Comparing mutants of an antibody designed against AllS

The target is the HTH-type transcriptional activator AllS from Enterobacteriaceae.

Target sequence: MHKTTLEQWSLLEKVVEAGSFAKAAELTNRSQSSVSYNLSLLQERIGVALLVAEGRRAVLTPAGGAAAEPR

Starting antibody Fv, numbered sequentially along each chain: VH: EVQLLESGGGLVQPGGSLRLSCAASGFTFSSYSMSWVRQAPGKGLEWVSSIDSDGSSTYYADSVKGRFTISRDNSKNTLYLQMNSLRAEDTAVYYCARVEDSYGLLILFIDVWGQGTTVTVSS VL: QAVLTQPASLSASPGASASLTCTLRSGFDVGEHPIYWYQQKPGSPPQYLLRYGSDEFKQQGSGVPSRFSGSKDASANAGILLISGLQSEDEADYYCMIEDDDRFVFGGGTKLTVL

The two are predicted to dock like this:
Amino acid sequence: MHKTTLEQWSLLEKVVEAGSFAKAAELTNRSQSSVSYNLSLLQERIGVALLVAEGRRAVLTPAGGAAAEPR
Amino acid sequence: EVQLLESGGGLVQPGGSLRLSCAASGFTFSSYSMSWVRQAPGKGLEWVSSIDSDGSSTYYADSVKGRFTISRDNSKNTLYLQMNSLRAEDTAVYYCARVEDSYGLLILFIDVWGQGTTVTVSS
Amino acid sequence: QAVLTQPASLSASPGASASLTCTLRSGFDVGEHPIYWYQQKPGSPPQYLLRYGSDEFKQQGSGVPSRFSGSKDASANAGILLISGLQSEDEADYYCMIEDDDRFVFGGGTKLTVL
């Protein structure tokens, strides 16, 4: 059974800080598609959406705001 | 029913130009990114270009950058590909393709293909 | 140096299974990319079959029979399309694809013959 990884949570934090999937990808030396894919796996494991794209911007859901708060 | 219908293909000499069109129906065109993918005779699929849903971002394969221009007119539900400085290696069937976004996370893939229009670049 | 490598051809008997591979080049990690699969029959455009990223990220295309499935072999750095219970209509070209930085990258395709 898969659990979330520290790396997946770190990617969430980077997307939130950067405000976009593309910028987070650049900052983490990953492709944008890899960032998005790993975040989808994180969301699947916790059973709730944390982020959504609005155009090229990454926007927190209410659950995403709660999850990102200790940062 | 989702439909993509390409037109504008034909025979052209090297250095010439063509403009391809793709008429879309059966879905909200302005909500989807779109792509062109080509296939040379007897060869595999090669991505050519993509455009986001409002036309603000465009992307090109290195082999066509500077020569091809993708555009769209959302009021006419039409995707375009302007092809300039054509070369023999541009000879292919050109497919219009609809791009879907998985979960709204920018996880993009092609879900619907048109029937294709043939471009032949020959002396 | 192709990003995605597929064998050019594969043959299998009706009723058998075929396993089609899509190998990512060094520098790409199959664990970081969903693999998308397309079927193309002679004279027709490609059609979306399915995708496989993990058991948590997979999808069957509309109308695609369940005998088509995706998986990955991490040790080979490869995506796999499995077609079980092969039928004559499965004879086609099969392409894998990944999306990388708003670009789509296709494999060279495998011609599957059912005989």

All structures and binding verdicts here come from computation, not measurement.

VL E32 forms a salt bridge with target R30 and hydrogen bonds with target S34 and N38. If the budget covers only mutants that improve binding, does VL E32S qualify?

Result: It doesn't; predicted binding goes down. The mutant cannot be placed reliably on the target, but a short, neutral serine probably gives up the charge pairing. The starting design remains the incumbent.

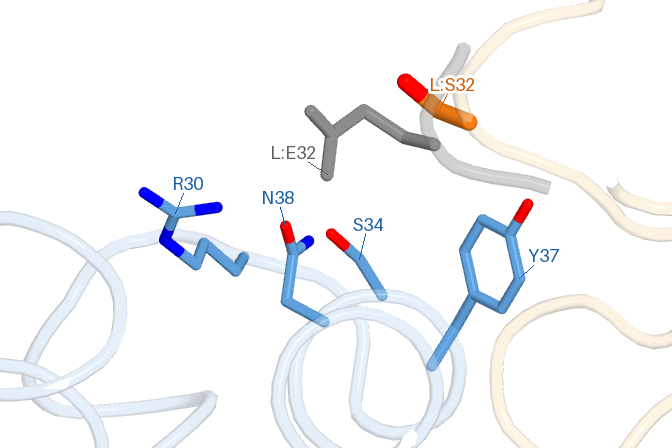
VL E32S, with the old side chain in gray, the new one in orange, and target R30, S34, Y37 and N38 in blue. Throughout, dashed lines are the polar contacts of just the one model drawn; the description keeps to bonds found in a majority of the models.

VH I107 rests against target S36, while VL E99 hydrogen-bonds to target S33 through both backbone and side chain. Does VH I107L + VL E99Q leave binding unchanged?

Result: No, predicted binding goes up, and this mutant becomes the incumbent. The leucine reaches target Y37 as well as S36. The glutamine keeps the backbone bond and lies against target S33. Broader packing or the removal of a charge could be responsible, so neither mutation gets sole credit.

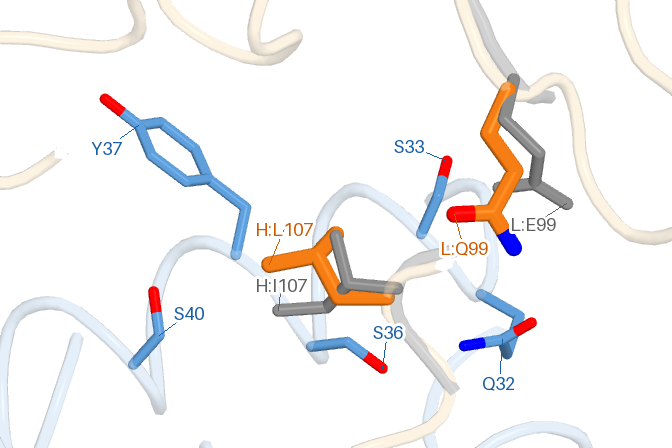
VH I107L + VL E99Q, with target Q32, S33, S36, Y37 and S40.

VH G104 makes a backbone-to-backbone hydrogen bond with target A53, and the backbone of VL G53 bonds to target Y37. Is binding tighter, looser or the same with VH G104F + VL G53Q?

Result: Far looser, by prediction, and no dependable pose emerges. Glycine fits where larger residues cannot, so crowding at either site is a plausible cause.

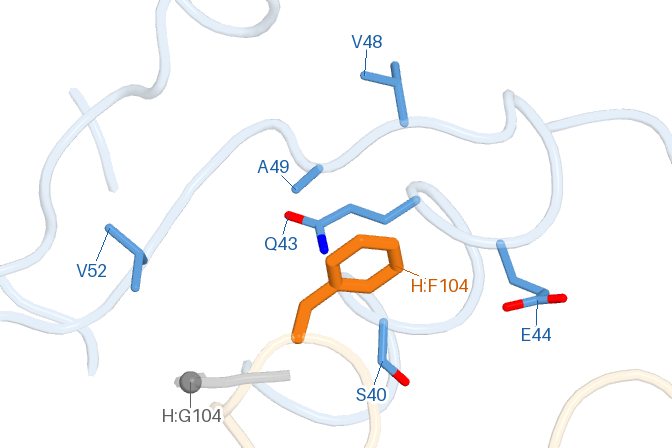
VH G104F laid onto the earlier design's pose, with target S40, Q43, E44, V48, A49 and V52.

VH L107 sits against target S36 and Y37, while VL H33 only grazes target S31, S33 and Y37. Does VH L107G + VL H33N qualify as an improvement?

Result: It doesn't; predicted binding falls steeply, and the binding geometry is uncertain. Deleting the leucine side chain may leave a hole in the interface, though this pair alone cannot separate the mutations.

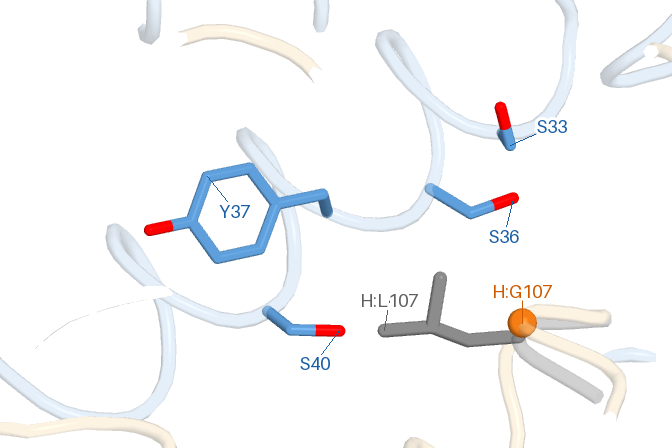
VH L107G, with target S33, S36, Y37 and S40.

VL G31 brushes target Y37, and VL P34 presses against the same tyrosine. Does VL G31D + VL P34V leave binding unchanged?

Result: Yes, predicted binding is about the same, so the incumbent stays. The aspartate remains peripheral, and valine appears to supply a small nonpolar surface much as proline does. New contacts elsewhere, including a hydrogen bond from VH Y103 to target E44, bring no clear benefit.

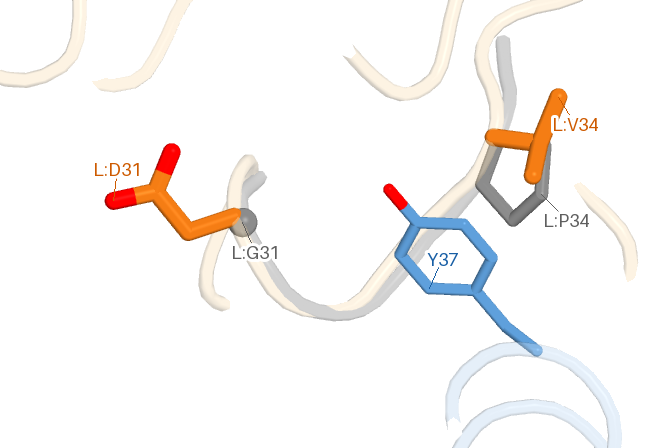
VL G31D + VL P34V, with target Y37.

VL Q99 lies against target S33 and bonds to it through the backbone. What is the verdict on VL Q99L: tighter, looser or the same?

Result: Looser, in the prediction. Leucine keeps both interactions, so the contacts don't explain the drop. A polar side chain may simply suit this polar patch better.

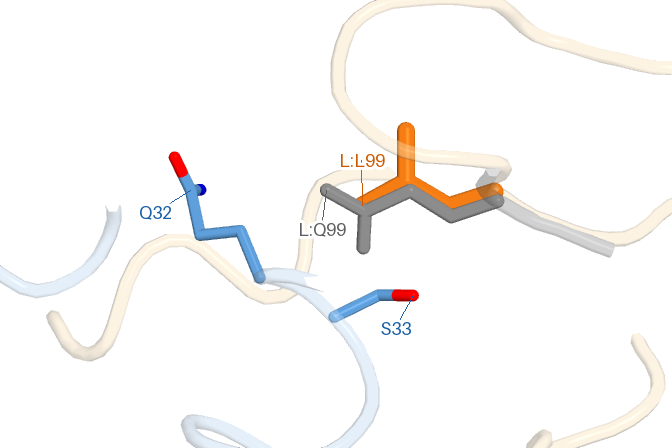
VL Q99L, with target Q32 and S33.

VH L105 nestles against target F21, S40 and L51, with a backbone hydrogen bond to target S36. VL H33 skims target S31, S33 and Y37. Does VH L105W + VL H33Y earn a place among the improvers?

Result: It doesn't; computed binding goes down. The tyrosine only grazes target Y37, while the tryptophan adds contacts with target Q32, L39 and Q43. However, VH G104 loses its backbone bond to target A53, and VH L106 comes away from target F21 and A53. The bulky ring may gain its contacts at its neighbors' expense, although it is not tested alone.

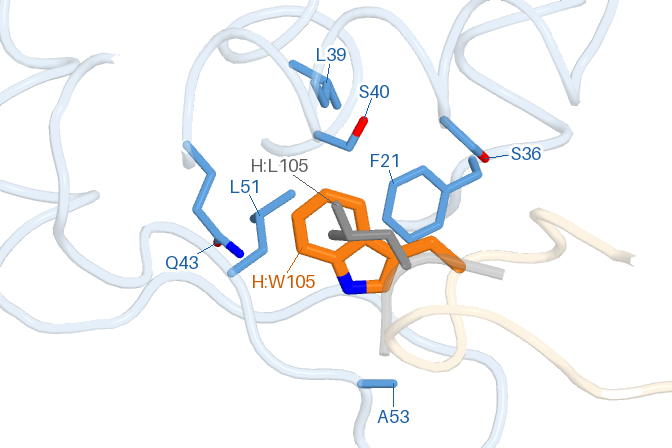
VH L105W, with target F21, S36, L39, S40, Q43, L51 and A53.

VH L106 contacts target F21, Q32 and A53, and its backbone bonds to that glutamine. Does VH L106G leave binding unchanged?

Result: No, predicted binding drops sharply. Glycine manages only a faint contact with target S36, and VH Y59 loses its hydrogen bond to target R56. The likely cost is the missing hydrophobic packing, perhaps compounded by a floppier loop.

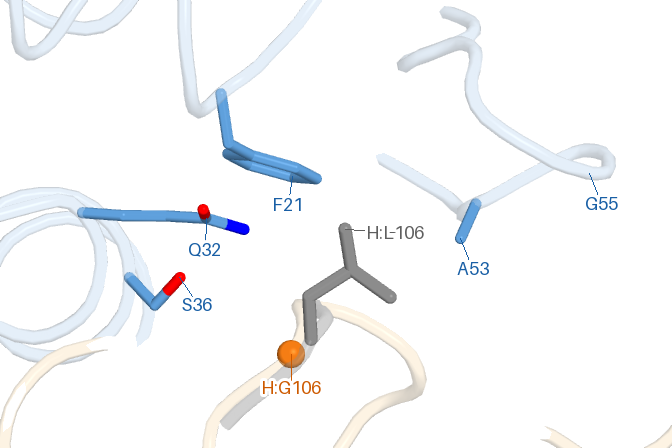
VH L106G, with target F21, Q32, S36, A53 and G55.

VH L107 spans target S36 and Y37, while VL E56 touches and hydrogen-bonds to target H2. Does VH L107V + VL E56R make binding tighter, looser or the same?

Result: Looser, as modeled. The shorter valine keeps target S36 but misses Y37, and the arginine lies against target R45. Backbone bonds from VH L106 to target Q32 and from VL Q99 to target S33 also disappear. Reduced reach and repulsion between positive charges could both contribute.

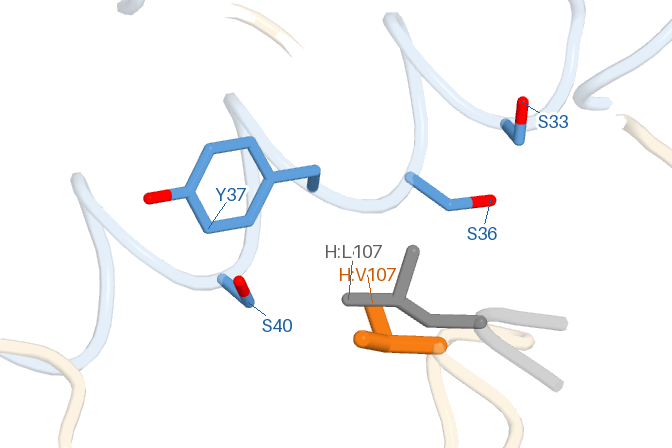
VH L107V, with target S33, S36, Y37 and S40.

VL P34 and VL G53 both engage target Y37, the first by packing and the second by a backbone hydrogen bond. With room only for stronger binders, does VL P34A + VL G53A qualify?

Result: It doesn't; expected binding goes down. Both alanines touch the tyrosine, but the hydrogen bond is gone. VH L107 also loses target S36, and backbone bonds to target Q32 and S33 vanish. Small changes around the tyrosine seem to shift the wider fit.

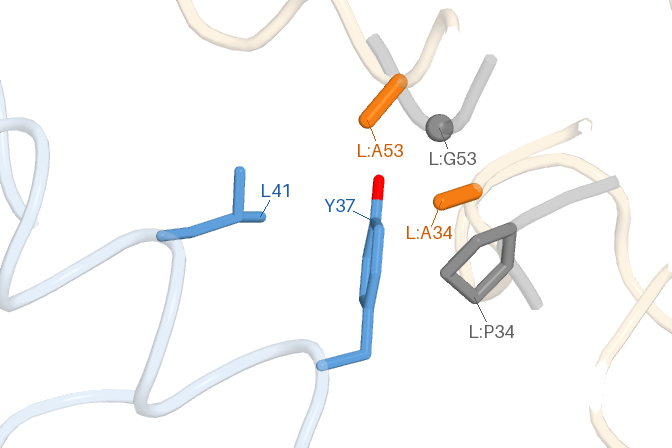
VL P34A + VL G53A, with target Y37 and L41.

VL E32 still pairs with target R30 and hydrogen-bonds to target S34 and N38. Does VL E32P leave binding unchanged?

Result: No, predicted binding goes down. Proline makes only glancing contact with target S34 and Y37, and a new bond from VL S54 to that tyrosine does not compensate. Like serine, proline lacks the charge and reach that this site appears to favor.

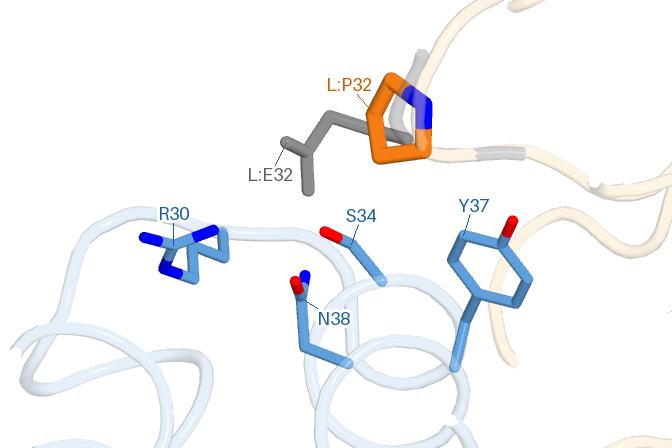
VL E32P, with target R30, S34, Y37 and N38.

VL D101 hydrogen-bonds to the backbone of target Q32. How does VL D101L bind: tighter, looser or the same?

Result: Much looser, by prediction. Leucine hardly meets the glutamine. It resembles aspartate in shape, but its side chain cannot accept a hydrogen bond, which probably leaves a target backbone group without its partner.

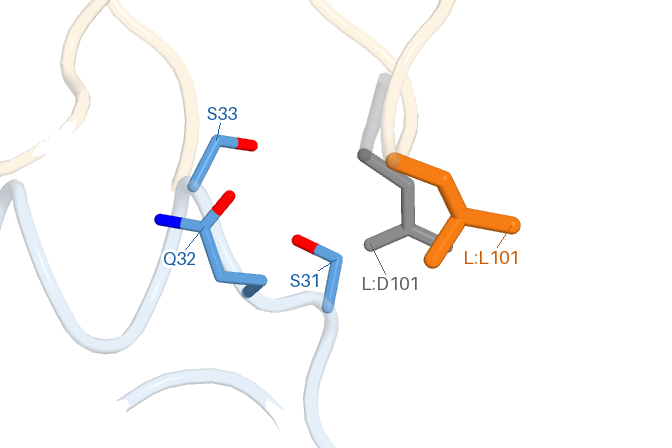
VL D101L, with target S31, Q32 and S33.

VL F57 leans on target Y37 and S40. Does VL F57L make the cut for improved binding?

Result: It does; predicted binding goes up, and the mutation joins the incumbent. Leucine keeps both contacts and adds target L41 and E44. Elsewhere, VH L105 reaches target L39, VL E56 meets target L41, and VH L106 gains a backbone bond to target S36. Replacing the rigid ring with a smaller, branched side chain may let the surfaces settle closer.

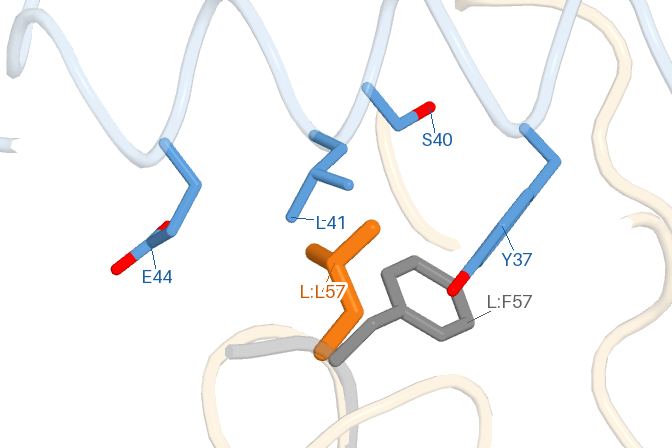
VL F57L, with target Y37, S40, L41 and E44.

VH L106 now touches target F21, A53 and R56, with backbone bonds to target Q32 and S36. Does VH L106F leave binding unchanged?

Result: No, computed binding goes down. Phenylalanine lies against target Q32, A53, G55 and R56, but gives up target F21 and the bond to S36. Since glycine also fares worse here, the site seems to favor leucine's size and shape.

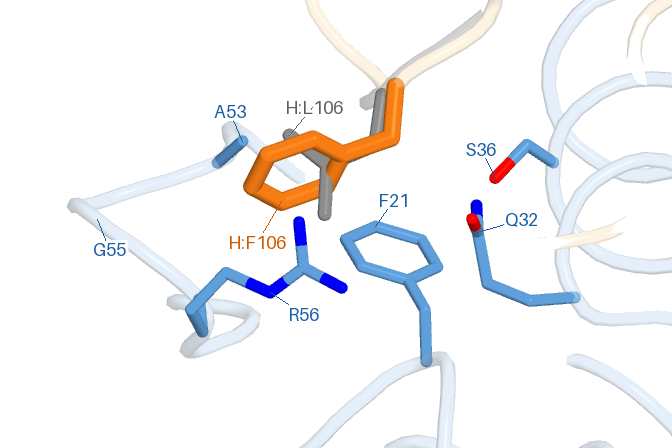
VH L106F, with target F21, Q32, S36, A53, G55 and R56.

VL H33 makes only light contact with target S31, S33 and Y37. What is the verdict on VL H33N alone: tighter, looser or the same?

Result: Tighter, in the prediction, making this mutant the incumbent. Asparagine merely brushes target S33, so its own contacts don't explain the gain. The effect may be indirect, as VH L105 now also reaches target V52. This points to VH L107G as the likelier problem in the earlier pair, although the incumbent has changed in between.

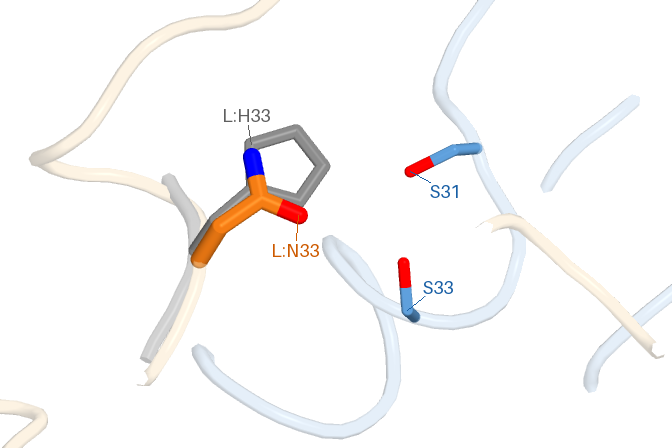
VL H33N, with target S31 and S33.

The best design of the series carries VH I107L + VL H33N + VL F57L + VL E99Q. It is predicted to bind far better than the start, and its interface is modeled with confidence.

Final sequence: VH: EVQLLESGGGLVQPGGSLRLSCAASGFTFSSYSMSWVRQAPGKGLEWVSSIDSDGSSTYYADSVKGRFTISRDNSKNTLYLQMNSLRAEDTAVYYCARVEDSYGLLLLFIDVWGQGTTVTVSS VL: QAVLTQPASLSASPGASASLTCTLRSGFDVGENPIYWYQQKPGSPPQYLLRYGSDELKQQGSGVPSRFSGSKDASANAGILLISGLQSEDEADYYCMIQDDDRFVFGGGTKLTVL

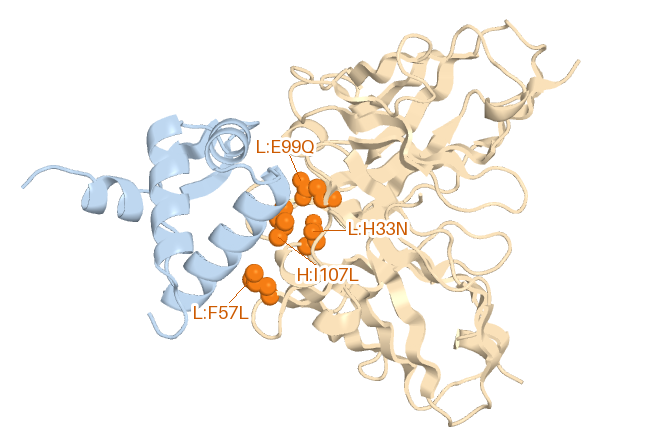
The final complex, with the target in pale blue, the binder in pale orange and side chains that differ from the start as orange spheres.

Against AllS, the predictions favor a hydrophobic center of leucines in CDR-H3. VH L105 covers target F21, L39, S40, L51 and V52, VH L106 meets target F21 and A53, and VH L107 lies along target S33, S36 and Y37. Beside them, VH G104 pairs with the backbone of target A53. Around target Y37, the preferred set is glycine at VL 53, leucine at VL 57 and a compact nonpolar residue, proline or apparently valine, at VL 34.

At the polar edge, the predictions favor acidic side chains at VL 32, facing target R30, S34 and N38, and at VL 101, facing the backbone of target Q32. Glutamine is preferred to leucine at VL 99, and asparagine to histidine at VL 33. The best model also pairs VH Y59 with target R56, and VL E56 with target R45.

The predictions argue against removing the acids at VL 32 and VL 101, or making VH L106 much smaller or bulkier. On the weaker evidence of paired mutations, they also discourage replacing the interface glycines VH G104 and VL G53, enlarging VH L105, shortening VH L107, or placing a positive charge beside target R45.